# Reshaping a nanobody against thiamine-phosphate pyrophosphorylase

The target is thiamine-phosphate pyrophosphorylase from Alphaproteobacteria, possibly a single domain of it: MKLDPFYLIVDNADWVERLVPLGIKLIQLRMKNKNIEIINHHIKRAKNICDKFGAQLVINDYWKIAIDEKCDFIHLGQEDLCNADIPAIRKNGIKFGLSTHDEHELDISMSVSPEYIALGPIYPTILKK

The starting nanobody, numbered sequentially along its chain, is: EVQLQASGGGLVQAGGSLRLSCAASGSSISRYAMAWYRQSPGKERELVAKSRRGKISYADSVKGRFTISNDAAKNTVDLQMNSLKPEDTAVYYCNAVDVNFAGILPILPFVWGQGTQVTVSS

Folding the sequences together gives this model.
């Protein structure tokens, strides 16, 4: 699979609904510290608009919801990987990327062979919002 | 962008040897973490051997029998497979991940070559 080199990360479906019609082809929905029902609602909205415009949606973490909503791409952190059922994710046709911050984490990433890794530091990119 | 071409697969009797070769083009292999993976039908793809900056490691199931080696002059990564067993039968894939990427988004794909079939008969 080939990822669009322009990869946006947003924290709500409002941004997804705003940006995807403008031509964004690859977008991650990353929601933290929210009620699971709110997150589910945002995932449903984001998937609907991405499907309509042919954009690739990437769901951060919430792989159970991604399975339930039939999303096809997620992003996991190393801590998310510990709790994720990778065989179930793959059985449902879901591809994933993995945050990778050092040589030790690279070894882990190579053992699970994600579609991509995201090298640190991620924090400076998020702060430029 | 690096492109990978794996070769050297075939049919071999148990106890025999094969040498797989992964030719890289478009970029130097020294830039990447290089690896060989294998996948048997109905099973998950598994890491067999990896090489990065002279650091090499192997899956326990192949340790002592398989050797990964880089040749920067030829821009190739080889897998020497000795003492082959029927359970080594799989499609073998060469892989590169660019850990030196300096683009605007730090997203680095796993790049795969076409698979090469290794079949070990008893």
């Amino acid at each position: 699979m080939k990822l669009d080199p322009f990869y946006l990360i947003v924290d709500n479906a409002d941004w997804v609904e705003r940006l995807v019609p403008l031509g964004i082809k690859l977008i991650q929905l990353r929601m933290k510290n929210k009620n699971i029902e709110i997150i589910n609602h945002h995932i449903k909205r984001a998937k609907n608009i991405c499907d309509k415009f042919g954009a690739q949606l990437v769901i951060n973490d919430y792989w159970k919801i991604a399975i339930d909503e039939k999303c096809d791409f997620i992003h996991l952190g190393q801590e998310d990987l510990c709790n994720a059922d990778i065989p179930a994710i793959r059985k449902n046709g879901i591809k994933f990327g993995l945050s990778t911050h050092d040589e030790h984490e690279l070894d882990i990433s190579m053992s699970v062979s994600p579609e991509y890794i995201a090298l640190g530091p991620i924090y400076p990119t998020i702060l430029k919002k | 962008e690096v492109q990978l071409q794996a070769s050297g697969g075939g049919l071999v009797q148990a106890g025999g040897s094969l040498r797989l070769s992964c030719a890289a083009s478009g970029s130097s292999i020294s830039r990447y973490a290089m690896a060989w993976y294998r996948q048997s039908p109905g099973k998950e793809r598994e890491l067999v051997a990896k090489s990065r900056r002279g650091k090499i490691s192997y899956a326990d199931s192949v340790k002592g029998r398989f050797t990964i080696s880089n040749d920067a002059a030829k821009n190739t990564v080889d897998l020497q497979m000795n003492s082959l067993k029927p359970e080594d039968t799989a499609v073998y894939y060469c892989n590169a991940v660019d850990v030196n990427f300096a683009g605007i988004l730090p997203i680095l794909p796993f790049v795969w070559g076409q698979g090469t079939q290794v079949t070990v008969s008893s």

All structures and binding outcomes here are computational predictions, not experimental measurements.

## 1. F110L

The binder's F110, in CDR3, rests against target M110, S113, P114, Y116 and I117, and makes a backbone hydrogen bond with E115. Can you tell whether F110L improves affinity?

No, predicted affinity drops sharply, and the model cannot place the binder reliably. Leucine is hydrophobic too, but may lack the broad, flat surface this patch needs.

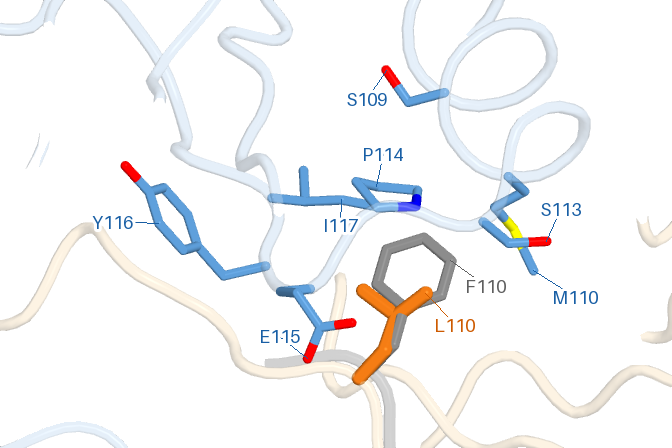
F110L beside target M110, S113, P114, Y116 and I117, with the old side chain gray, the new one orange and the target's residues blue. Each close-up shows one of several predicted models, with close polar atoms joined by dashes; only those that persist from model to model count as bonds in the text.

## 2. V99Y

V99, in CDR3, touches target L106. Is V99Y predicted to be the better binder?

No, it is comparable, and valine stays. Tyrosine reaches target T100, E103, I117 and L119 and hydrogen-bonds to the backbone of H101 and D102, while binder L105 leaves target Y7. More contact need not mean a better design.

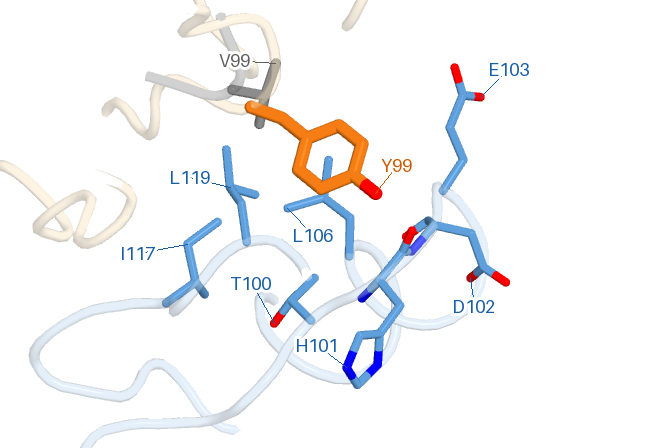
V99Y with target T100, H101, D102, E103, L106, I117 and L119.

## 3. K50Y

K50, in CDR2, forms a salt bridge with target D107 and lies against M110. Would K50Y outcompete the baseline?

Yes, it is predicted to, and it becomes the baseline. Tyrosine hydrogen-bonds to D107 and contacts both it and M110, while binder K55 takes up a salt bridge with D107. A ring with a polar tip probably suits this boundary between an acid and a methionine.

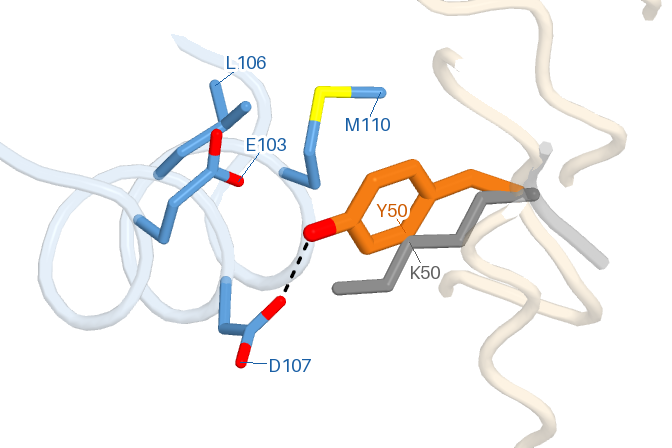
K50Y with target D107 and M110.

## 4. P109W and F110V

In CDR3, P109 only grazes target E115 and Y116, while F110 covers M110 and the stretch from S113 to I117. Do P109W and F110V together improve affinity?

No, predicted affinity falls steeply, with no dependable bound structure. Losing the phenyl ring could be enough, as with F110L, but the tryptophan may also contribute.

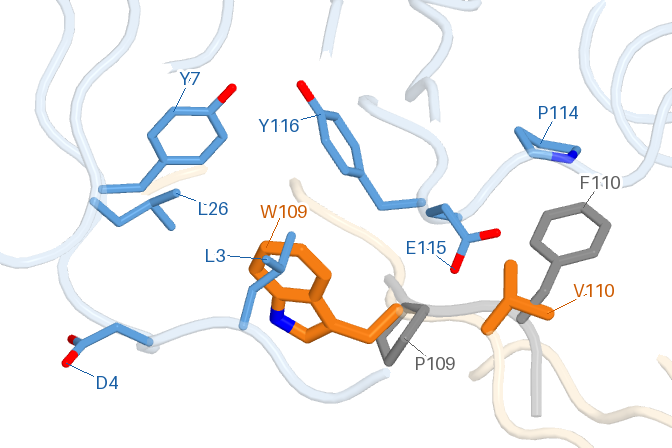
P109W and F110V near target L3, Y7, P114, E115 and Y116.

## 5. P109H

Now the lightly touching P109 changes alone. Is P109H predicted to bind better?

No, far worse. Histidine reaches target L3 and binder P106 gains contact with target L119, while binder A33 loses target M110. These shifts hardly explain so large a drop; perhaps proline's rigidity holds CDR3 in shape.

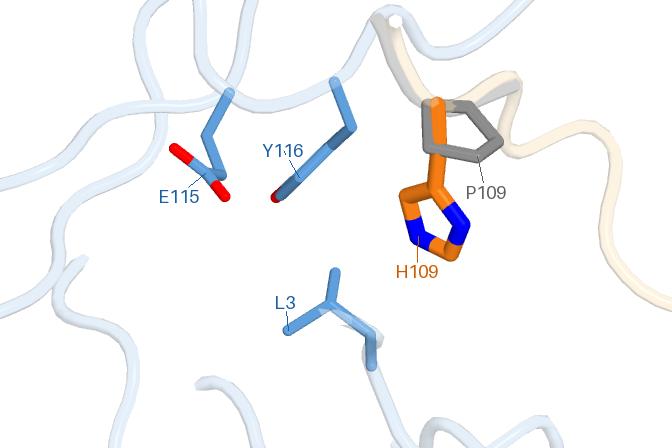
P109H with target L3, E115 and Y116.

## 6. I107Y and F110E

I107, in CDR3, touches target L3, Y7, Y116 and I122, and F110 occupies its patch beside target M110. Would the variant with I107Y and F110E outcompete the baseline?

No, it is predicted to lose badly, and its placement is uncertain. Glutamate would bring charge onto a largely nonpolar patch near target E115, a plausible cost, though the tyrosine's share is unknown.

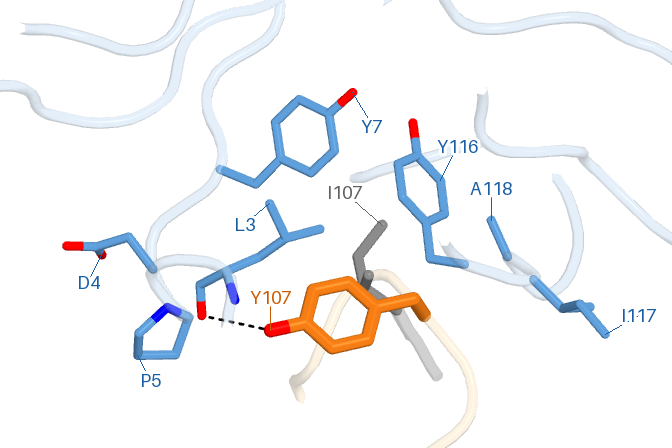
I107Y with target L3, Y7, Y116 and A118.

## 7. L108P

L108, in CDR3, lies against target I117 and L119 and hydrogen-bonds to I117, backbone to backbone. Can you tell whether L108P raises affinity?

No, predicted affinity drops heavily, and no convincing complex emerges. Proline has no amide hydrogen and restricts the backbone, so it probably disrupts pairing with the target's strand.

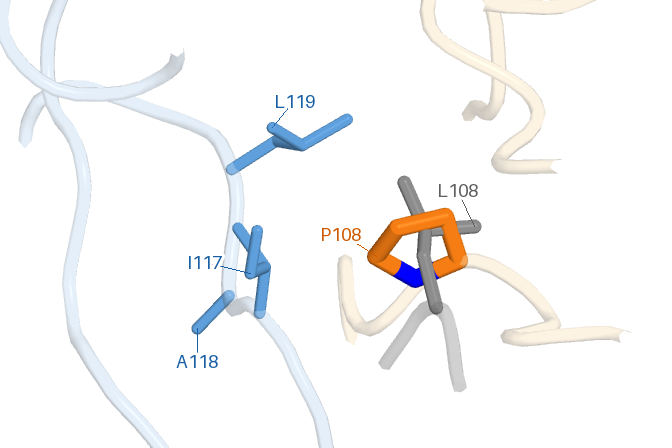
L108P with target I117, A118 and L119.

## 8. F110Y

F110Y adds just a hydroxyl to the ring lying on target M110 and S113 through I117. Is this variant predicted to be the better binder?

No, it is much worse, without a trustworthy binding position. Taken with F110L, this suggests a close-fitting site that needs the ring but cannot accommodate a polar tip.

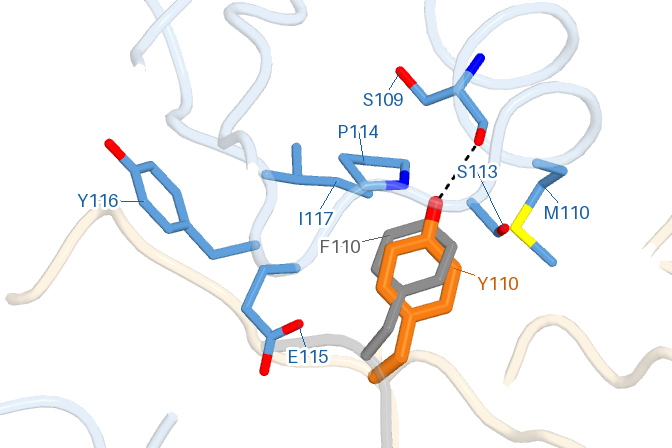
F110Y with target M110, S113, P114, Y116 and I117.

## 9. P106R and L108F

In CDR3, P106 makes a backbone hydrogen bond with target L119. L108 makes one with target I117 and touches both residues. Would P106R with L108F outcompete the baseline?

Yes, the prediction favors the pair, and both are carried forward. The backbone bonds persist, and F108 rests on L119. The ring may cover that leucine better, or removing proline may ease the pairing; neither substitution can be credited alone.

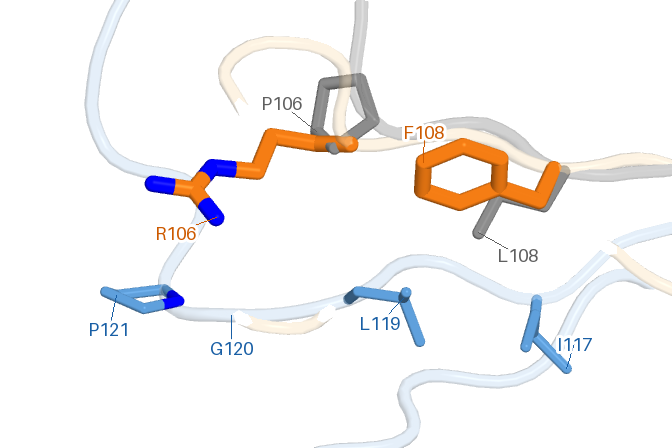
P106R and L108F with target I117, L119, G120 and P121.

## 10. V99L

Binder V99 still touches target L106. Does V99L improve affinity?

No, predicted affinity drops. Leucine adds contact with target I117 and binder Y37 gains M110, but binder A33 loses M110 and binder F101 loses target H101 and D102. Since the larger tyrosine was tolerated earlier, size alone is an unlikely cause; leucine's shape may displace its neighbors.

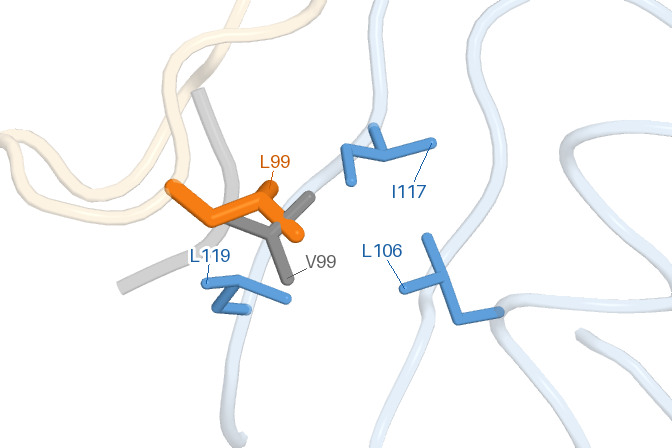
V99L with target L106, I117 and L119.

## 11. F108K and F110S

Binder F108 lies on target L119, and F110 on the patch around M110 and Y116. Is the variant with F108K and F110S predicted to bind better?

No, far worse. The backbone bonds survive, lysine still touches L119, and serine hydrogen-bonds to the backbone of target P114. Binder R52 and R53 even gain salt bridges to target D107 and E103, respectively. But the packing at binder position 110 vanishes, and these polar gains apparently cannot replace the two rings.

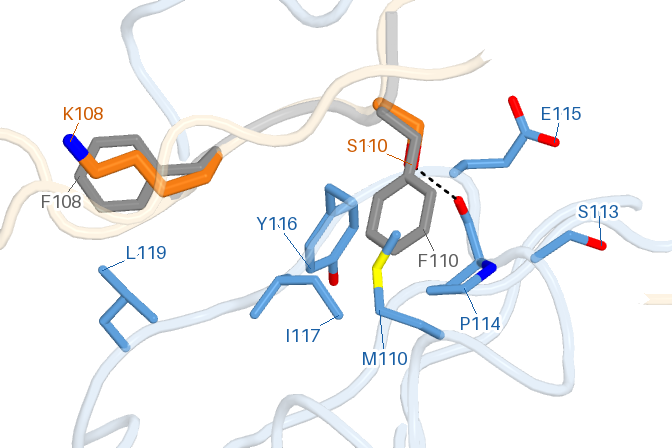
F108K and F110S with target M110, P114, Y116, I117 and L119.

## 12. N100P

N100, in CDR3, just brushes target L119. Would N100P outcompete the baseline?

Probably not: they are predicted to be evenly matched, so asparagine stays. Proline settles against L119, and binder V99 gains target I117. Proline may be tolerated because, unlike position 108, this one makes no backbone bond to the target.

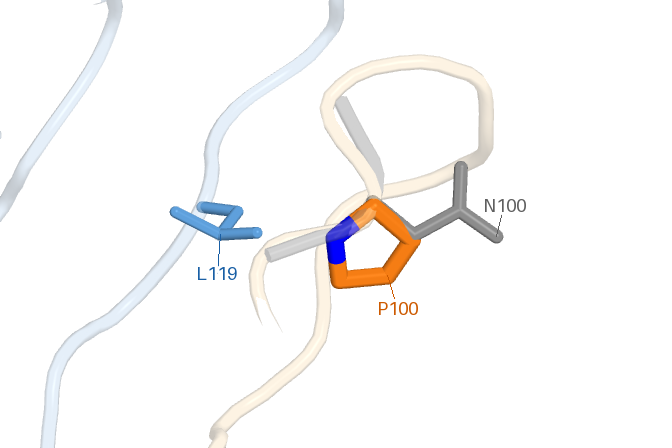
N100P beside target L119.

## 13. F101S and I107A

In CDR3, F101 contacts target H101, D102, E103 and L119, while I107 contacts Y116 and A118. Can you tell whether F101S with I107A improves affinity?

No, predicted affinity falls. Serine retains only a faint touch on L119, and alanine meets target Y7 and Y116. Lost hydrophobic surface is the likely cause, though either substitution could be responsible.

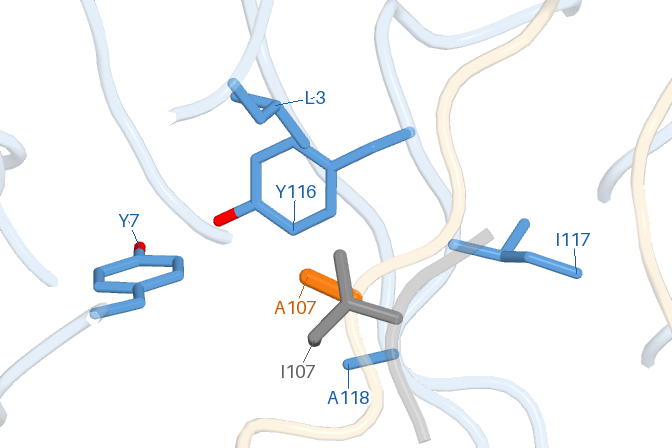
I107A with target Y7, Y116 and A118.

## 14. R106H

Binder R106 holds target L119 through a backbone hydrogen bond. Is R106H predicted to be the better binder?

No, it is comparable, and arginine is kept. Histidine makes the same bond, suggesting that this position works mainly through its backbone.

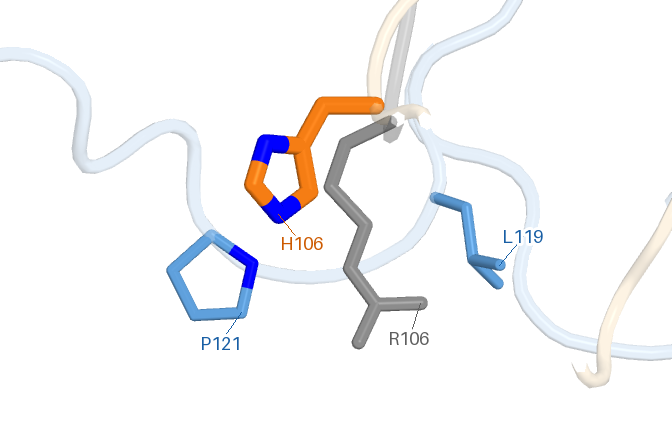
R106H with target L119 and P121.

## 15. R52I

R52, in CDR2, forms a salt bridge with target E103. Would R52I outcompete the baseline?

No, it is predicted to lose. Isoleucine scarcely reaches target L106, and although binder Y37 and F101 gain contacts with target M110 and I122, respectively, the salt bridge is gone. This acidic helix seems to favor a long, positive partner here.

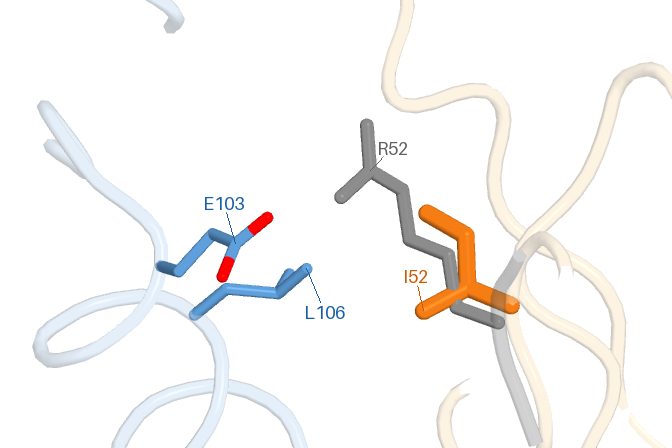
R52I with target E103 and L106.

## 16. A102S

A102, in CDR3, has no lasting contact with the target. Does A102S improve affinity?

Yes, predicted affinity improves, and serine is kept. It makes no lasting contact either, so the contacts leave this gain unexplained.

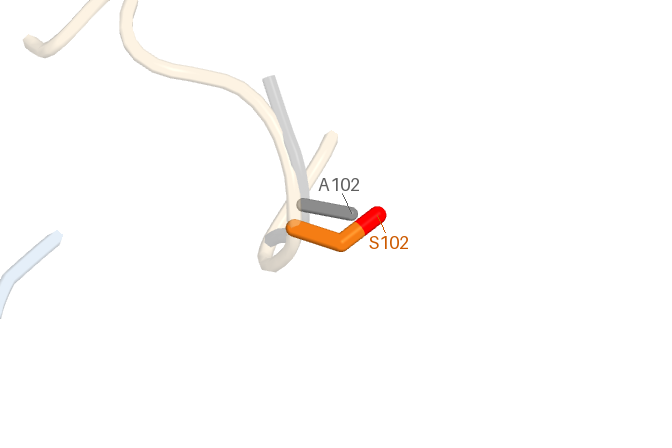
A102S, with no target residue close enough to be drawn.

## What this target wants from a binder

The best design carries K50Y, A102S, P106R and L108F. It is predicted to bind far better than the start, with moderate confidence in the modelled interface.

Its sequence is: EVQLQASGGGLVQAGGSLRLSCAASGSSISRYAMAWYRQSPGKERELVAYSRRGKISYADSVKGRFTISNDAAKNTVDLQMNSLKPEDTAVYYCNAVDVNFSGILRIFPFVWGQGTQVTVSS

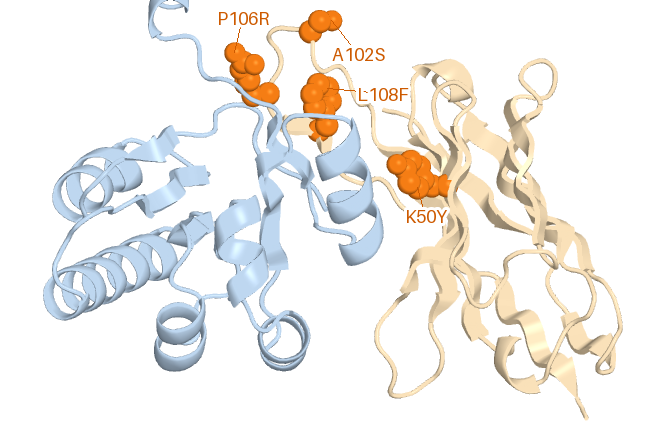
The final complex, with the target pale blue, the binder pale orange and side chains that differ from the start as orange spheres.

The predictions favor a CDR3 whose backbone at 106, 108 and 110 pairs with target L119, I117 and E115, respectively. They favor phenylalanine at binder position 110, proline at 109 and valine over leucine at 99. Sizable hydrophobic side chains at binder positions 101, 107 and 108 also look useful, though that evidence comes from paired substitutions. Position 106 accepts arginine or histidine.

Against the target's helix, the predictions favor binder Y50 beside D107 and M110, and binder R52 opposite E103. Serine is preferred to alanine at binder position 102, for unclear reasons.

They argue against proline at binder position 108, removing the charge at 52, and above all replacing F110: every variant that does so is predicted to be far worse.